# A nanobody against a cyanobacterial transposase, mutant by mutant

The starting design is a nanobody that lies across helices and strands of an IS200/IS605 family transposase from Cyanophyceae. All structures and binding effects described here come from computation, and none has been measured in a lab.

Target: MRQNFTQLYVHLVWATWDRSPLITLDIQEPLYNVMVYECQQMGCHVIAIGGIEDHVHLLVGFPATVAIASLVQQIKGSSSHSVAYQIKPNTFFKWQGGYAALTVNSQDLNSVATYIQHQADHHHKQTHVLSWELP

Starting nanobody: EVQLVESGGGVVQPGGSLRLSCAASGFTFSDYLMYWYRQAAGIERELIASINTNGDPLYVDSVKGRFTISRDNSENTMYLQMNSLRAEDTGLYYCAALGYGRYSRGPSLYWGQGTLVTVSS

This is the structural model for those sequences.
């Protein structure tokens, strides 16, 4: 098999059902762990993950063999299942359908990663970048 | 209990080479995404390279073609071969590991203490 050169980066954003604040502090860490695990299993480089109570931002480098829709479906499916059966059973948790996927220039990787890592601070100070958020 | 120890930093002339090592302990090294970050004076740490659990590398533009990241899972060690060094490569180089699930904390970077690289004539 020939070796290919790829530089494929995507900024993914999706929300909880009805934008409800379902990502409470007690579930955020194990929930994000599931997401990072799924990315690693699909061969991605996790560059940043963050968010607040009603949405998640994920920045990854991904192999050309991975369809973005498949990656998002796997992450959302596995993470919601984990909340329901492992992290906090008997608690309502559901993702909203849909997601944003935004290509990221390799020169912007560190600035987008920093934005994602400081999500709560950006939303508090109203310094969030609208083109990097859900409409 | 997670420990990352960088070594191999030093003073080198422009155009020279250095090889950094990151010795890891306290976790199953082969299960972790590993990273090199760099911090120049007055700037936040920035990602420069990463290597996934399959051994596939990722590089930022400023180091691509000059730096090579690698890992040796049998020695629990990650490496950064730095060639064609420039003055702007001067900084404190950190090894990092992305933890998940194993230690009851969310995804967070575990950091080494850093090794200084100085590129000057």

Residues are numbered sequentially along each chain, without an antibody scheme. The binder's CDR3 follows the target helix spanning Glu29 to Gln40, while CDR2 rests on the target's strand residues Tyr9 and His45. CDR1 reaches target Gln40 and Val46, and the framework meets target Gln7, Ser106 and Asn110.

Each mutant is built from, and compared with, the best design so far, called the template.

## CDR3 on the helix, CDR2 on the strands

Q: What does Y100A/G106K do? Binder Tyr100 lies against target Asn33, Val36, Tyr37 and Gln40, hydrogen-bonding to the last, and Gly106 bonds through its backbone to target Glu29.

A: Predicted affinity rises, and this mutant becomes the template. Ala100 only grazes the helix, and the Lys106 backbone bonds to target Asn33. Binder Arg102 gains contact with target Tyr37 and a salt bridge to Glu38, while binder Thr53 bonds to target Gln40. Removing the ring may let CDR3 resettle, though neither mutation is tested alone here.

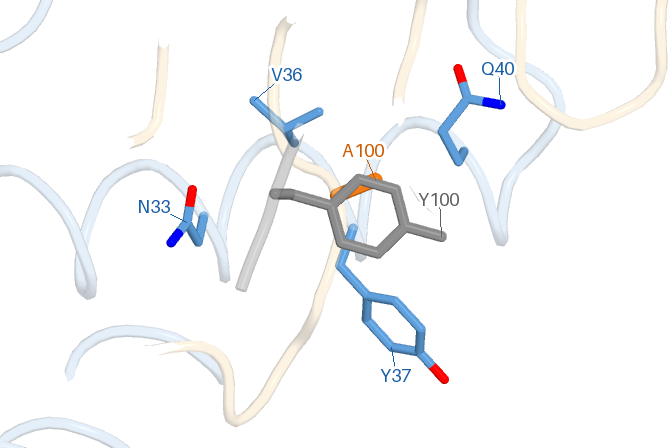
Y100A, with the old side chain in gray, the new one in orange, and target Asn33, Val36, Tyr37 and Gln40 in blue. The close-ups each come from a single predicted structure, whose polar contacts are dashed; a bond that most other predictions lack is treated as absent in the text.

Q: Binder Leu58 nestles against target Tyr9, His45 and Ile47. How does L58W fare?

A: Predicted affinity falls sharply. The mutant cannot be placed reliably on the target, perhaps because tryptophan's broad, rigid ring fits this patch poorly.

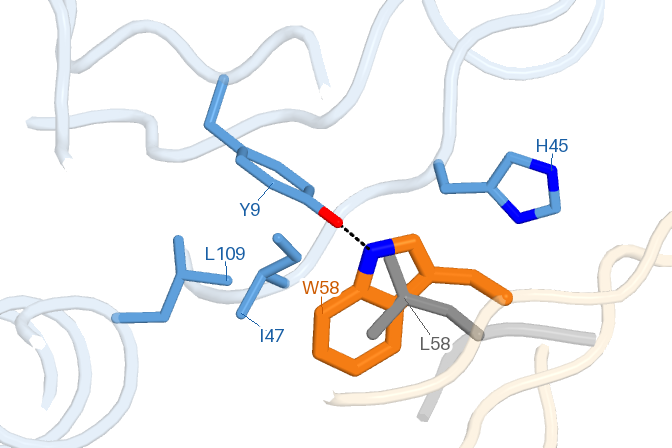
L58W beside target Tyr9, His45, Ile47 and Leu109.

Q: What about I51Y, at a binder isoleucine that only brushes target His45?

A: Predicted binding is greatly reduced. Tyrosine gains no hold on His45, and binder Ser104 loses its backbone hydrogen bond to target Asn33. The local contacts do not explain so large a drop.

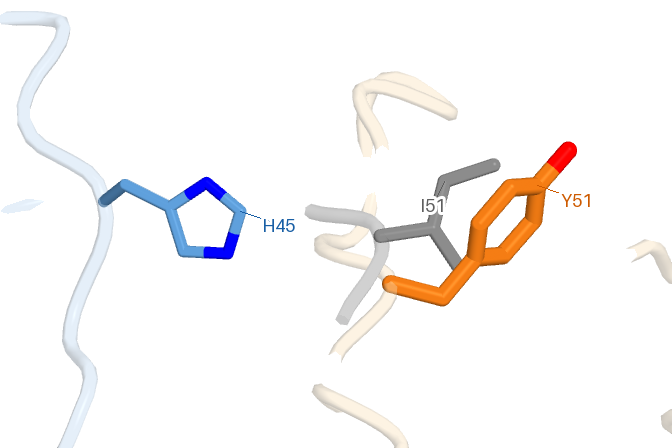
I51Y beside target His45.

## The middle of CDR3 and position 58

Q: Binder Arg102 leans on target Tyr37 and pairs with Glu38, while binder Arg105 skims target Gln86. What follows from R102N/R105V?

A: Predicted affinity is lower. The binder shifts, Asn102 hardly reaches target Tyr37, and Val105 has no lasting partner. Hydrogen bonds to target Asn33, Gln40 and Gln117 disappear. The missing salt bridge may contribute.

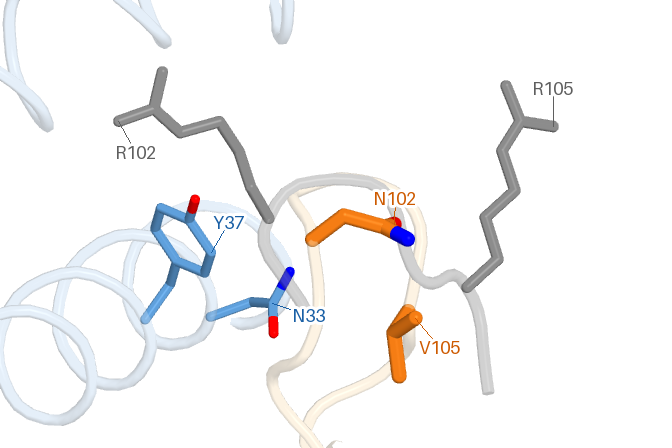
R102N/R105V near target Asn33 and Tyr37, with the old binder laid onto the new pose.

Q: L58H/R102W replaces both that arginine and the leucine on the target's strands. What happens?

A: The pair is predicted to impair binding severely. No dependable binding arrangement emerges, so there are no new contacts to interpret.

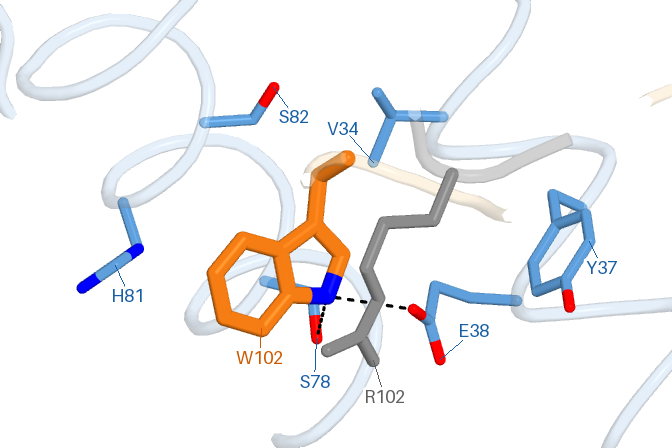
R102W among target Val34, Tyr37, Glu38, Ser78, His81 and Ser82.

Q: How does L58F/S104K do, changing the same leucine and the serine whose backbone bonds to target Asn33?

A: Predicted affinity is much lower. Phe58 keeps leucine's partners, but Lys104 only grazes target Pro30 and Gln86, and the backbones at binder positions 104 and 106 both release target Asn33. The cost could lie in CDR3, in the ring's fit, or in both.

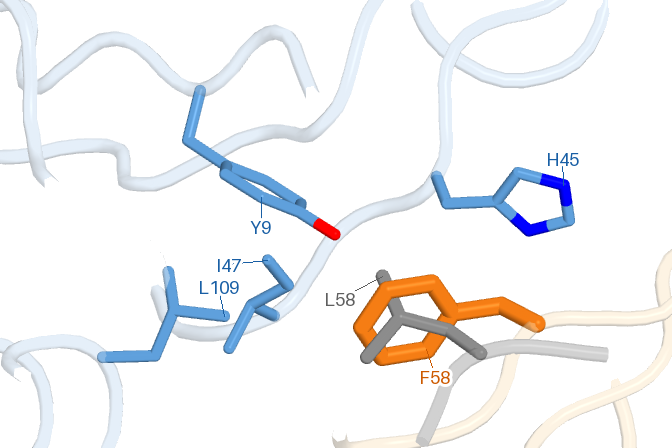
L58F with target Tyr9, His45, Ile47 and Leu109.

Q: And L58Y/Y103N, which changes Leu58 along with a binder tyrosine resting on target Gln86?

A: Predicted affinity falls steeply. Tyr58 hydrogen-bonds to target Tyr9 but gives up Ile47, and Asn103 scarcely meets target Gln86. Binder Asp61 gains a bond to target Gln7, while binder Leu33 leaves target Val46. The added hydrogen bonds apparently do not repay the lost packing.

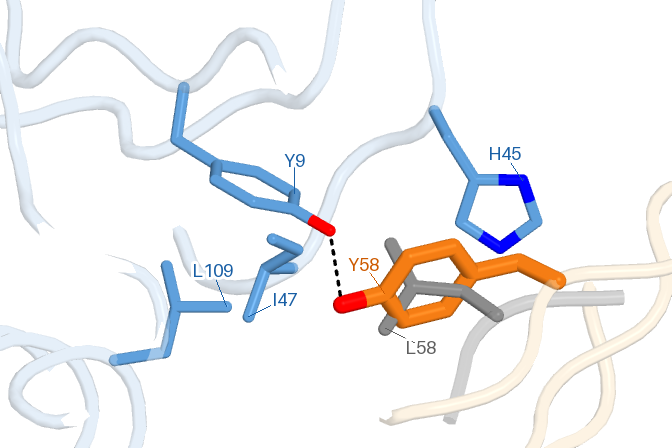
L58Y with target Tyr9, His45, Ile47 and Leu109.

## Around target Gln40, His45 and Gln86

Q: Binder Thr53 hydrogen-bonds to target Gln40. What does T53L do?

A: Predicted binding is improved, and T53L joins the template. Leu53 bonds to Gln40 through its backbone and also presses against it. Binder Arg102 picks up target Val34, although binder Leu33 and Ser50 let go of target Gln40 and His45, respectively. Leucine probably helps by covering the glutamine's carbon stem while a polar contact survives.

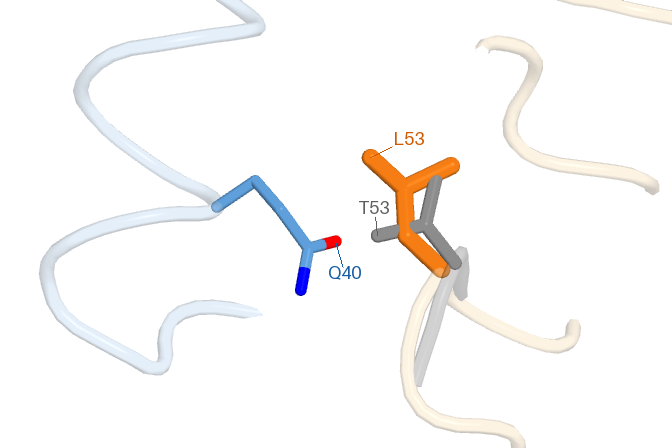
T53L beside target Gln40.

Q: Binder Arg105 now bonds to the backbone of target Gln86 and Ile87 and lies against the latter. Does R105I matter?

A: Predicted binding is essentially unchanged, so the template keeps arginine. Ile105 makes no consistent contact. Binder Pro107 and Ser108 engage target Asn33 and Glu29, while some packing on target Val36 and Gln40 is lost. The gains and losses may cancel.

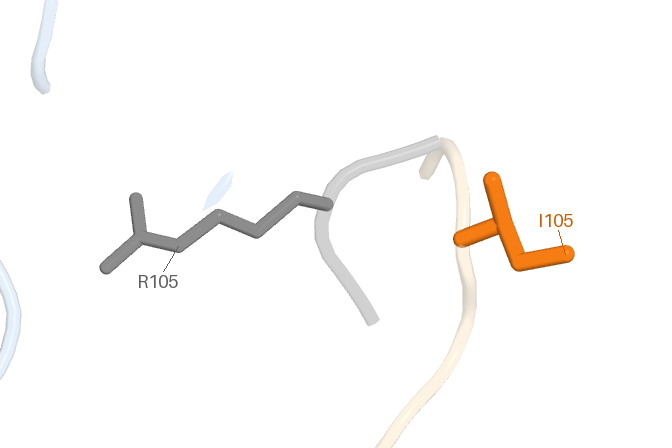
R105I, with the old binder laid onto the new pose and no target residue near enough to draw.

Q: What comes of D56S/L58Y, where binder Asp56 brushes target His45 and binder Leu58 sits on target His45 and Ile47?

A: Predicted affinity is far lower. Ser56 stays peripheral, and Tyr58 meets target Tyr9 and His45 but again misses Ile47. Binder Asn52 gains a bond to His45, while CDR3 loses target Val34. Given L58W, the aromatic ring is the likelier cause.

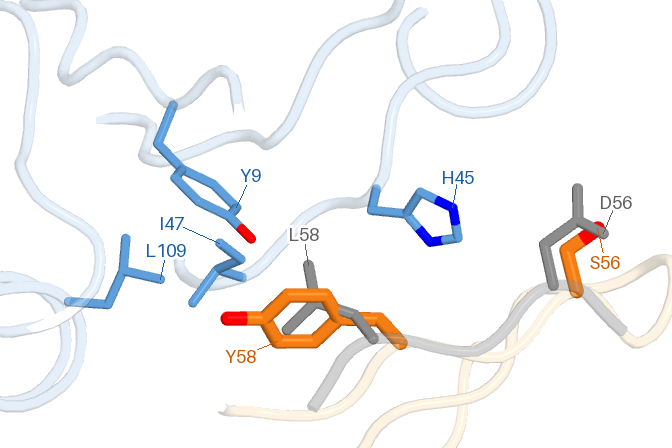
D56S/L58Y with target Tyr9, His45, Ile47 and Leu109.

Q: Binder Leu33 contacts target Val36 and Val46, and binder Gly99 skims target Asn33 and Val36. How about L33W/G99N?

A: Predicted binding is strongly reduced. Trp33 lies on target Gln40 and His45 instead of the valines, and Asn99 makes little contact. Binder Ser50 regains its bond to His45, but contacts with target Tyr37, Gln40 and Gln117 are lost elsewhere. Tryptophan may be too large for leucine's place, though Asn99 could share the blame.

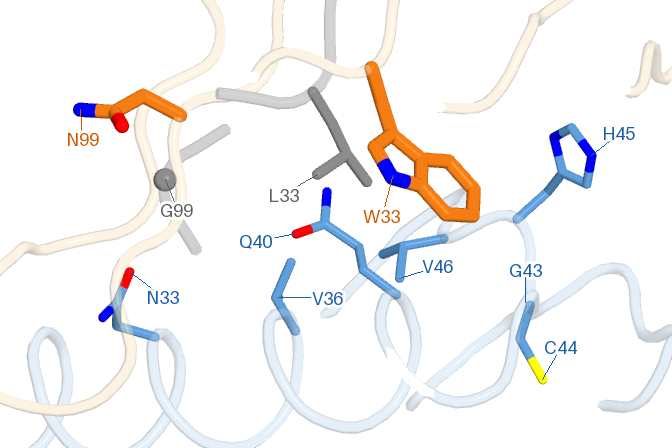
L33W/G99N among target residues including Asn33, Val36, Gln40, His45 and Val46.

## Target Glu29 and Asn33, and the CDR2 contacts

Q: Binder Gly99 is only lightly in touch with target Asn33 and Val36, as is binder Ser108 with target Glu29 and Asn33. What does G99Y/S108N do?

A: It is predicted to improve binding, and both mutations are carried forward. Tyr99 rests on target Asn33, while Asn108 contacts it too and hydrogen-bonds with target Glu29. Binder Gly101 adds a backbone bond to Asn33, Tyr103 reaches target Pro30, and Ala100 trades target Val36 and Tyr37 for Gln40. Together, the mutations seem to fasten CDR3 to this polar stretch of helix.

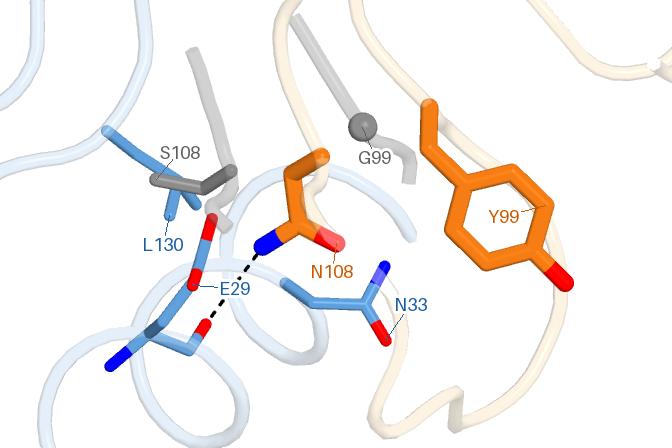
G99Y/S108N beside target Glu29, Asn33 and Leu130.

Q: What about G101L, at the glycine making that backbone bond to target Asn33?

A: Predicted affinity falls. The bond survives, but leucine adds no packing, and binder Ala100 slips off target Gln40. The loop may need glycine's flexibility.

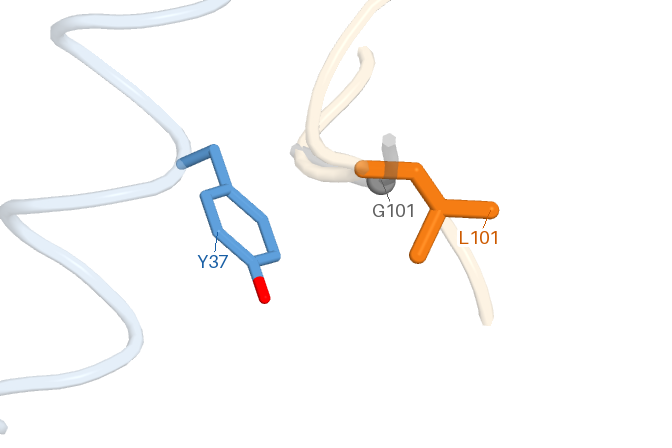
G101L near target Tyr37.

Q: Binder Leu58 covers target Tyr9, His45 and Ile47, and binder Asn108 holds target Glu29 and Asn33. How does L58S/N108P fare?

A: Predicted affinity is much lower. Ser58 bonds to Tyr9 and touches His45 but loses Ile47. Pro108 still meets Glu29, without hydrogen bonds. Both plausibly hurt, since serine offers little hydrophobic surface and proline has no hydrogen-bond donor.

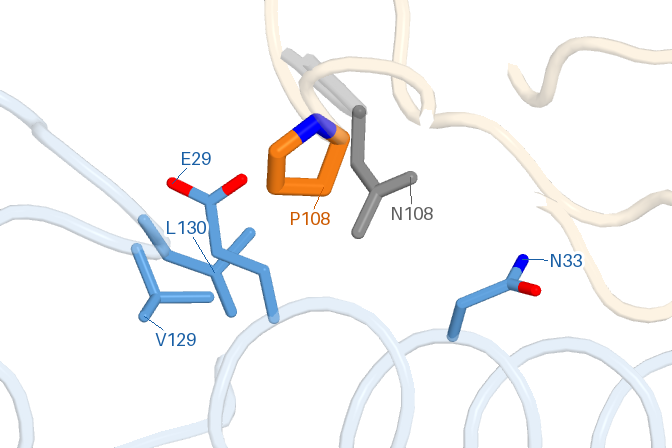
N108P with target Glu29, Asn33, Val129 and Leu130.

Q: Binder Lys106 now only grazes target Glu29. What happens with K106G, a return to the starting residue?

A: Predicted affinity is higher, making this the template. Gly106 is just as loosely engaged, but binder Glu44 bonds to target His118 and binder Ser104 settles against target Asn33. Contacts with target Pro30 and Ile87 are lost. The benefit looks indirect, perhaps coming from a more flexible loop.

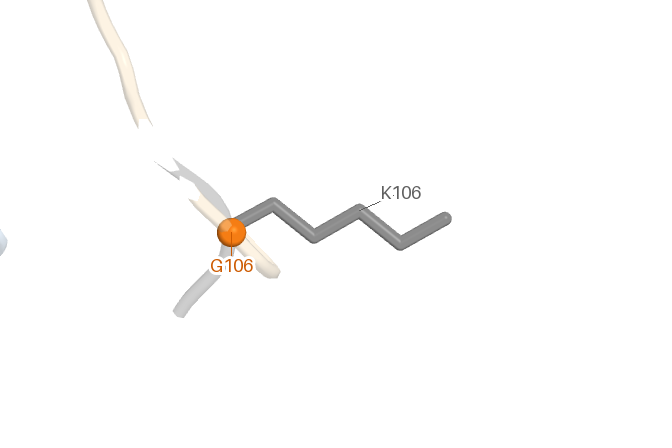
K106G, with no target residue close enough to draw.

Q: Binder Asn52 bonds to the backbone of target Cys44 and touches His45, while binder Tyr103 both rests on and bonds to target Gln86. What does N52M/Y103G do?

A: Predicted binding is sharply reduced. Met52 spreads over target Gln40, Gly43, Cys44 and His45 without the hydrogen bond, and Gly103 leaves Gln86. Binder Glu44, Ser104 and Asn108 lose contacts too. Wider packing seems unable to offset these losses.

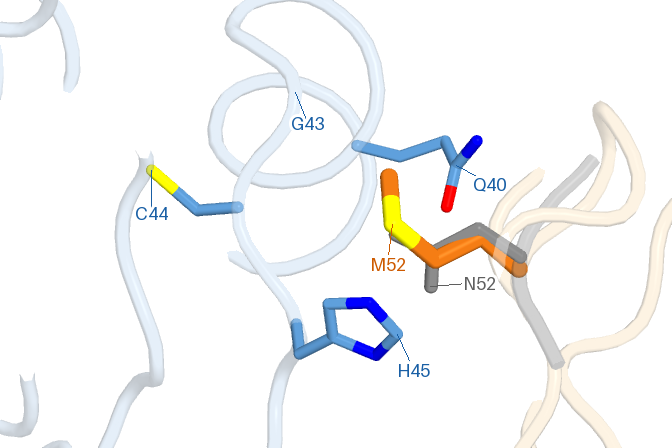
N52M among target Gln40, Gly43, Cys44 and His45.

## The whole interface

The best design is the template produced by K106G. It differs from the start by T53L/G99Y/Y100A/S108N, and its predicted affinity is far higher.

Final nanobody: EVQLVESGGGVVQPGGSLRLSCAASGFTFSDYLMYWYRQAAGIERELIASINLNGDPLYVDSVKGRFTISRDNSENTMYLQMNSLRAEDTGLYYCAALYAGRYSRGPNLYWGQGTLVTVSS

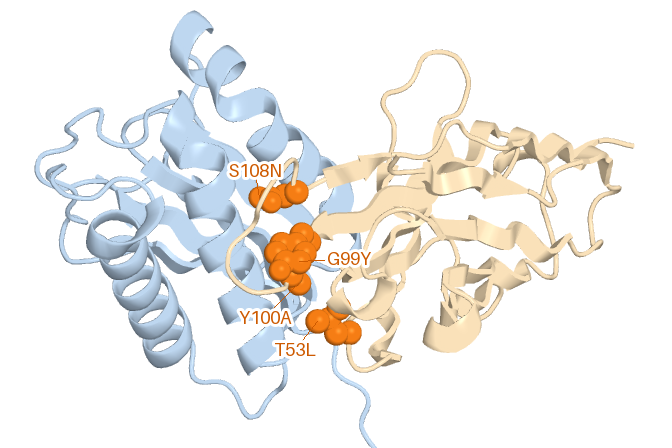
The final complex, with the target in pale blue, the binder in pale orange and side chains that differ from the start as orange spheres.

On the target's strands, the predictions favor medium-sized aliphatic side chains: binder Leu58 against target His45 and Ile47, and binder Leu33 against target Val46. Every mutant replacing Leu58 fares far worse, although only tryptophan is tested alone. Nearby, binder Tyr35 and Asn52 supply hydrogen bonds to the target backbone, while the framework holds target Ser106, Asn110 and His118.

Along the helix, they favor leucine at binder position 53 for target Gln40, and Tyr99 together with Asn108 for target Asn33 and Glu29. The preferred CDR3 is small at positions 100, 101 and 106, with Arg102 reaching target Tyr37 and Tyr103 reaching target Gln86. Position 105 accepts arginine or isoleucine.

The predictions argue against added bulk at binder positions 51, 58 and 101, and possibly 33. Less certainly, because those mutations come in pairs, they also discourage giving up the polar contacts at 52, 102, 103, 104 and 108.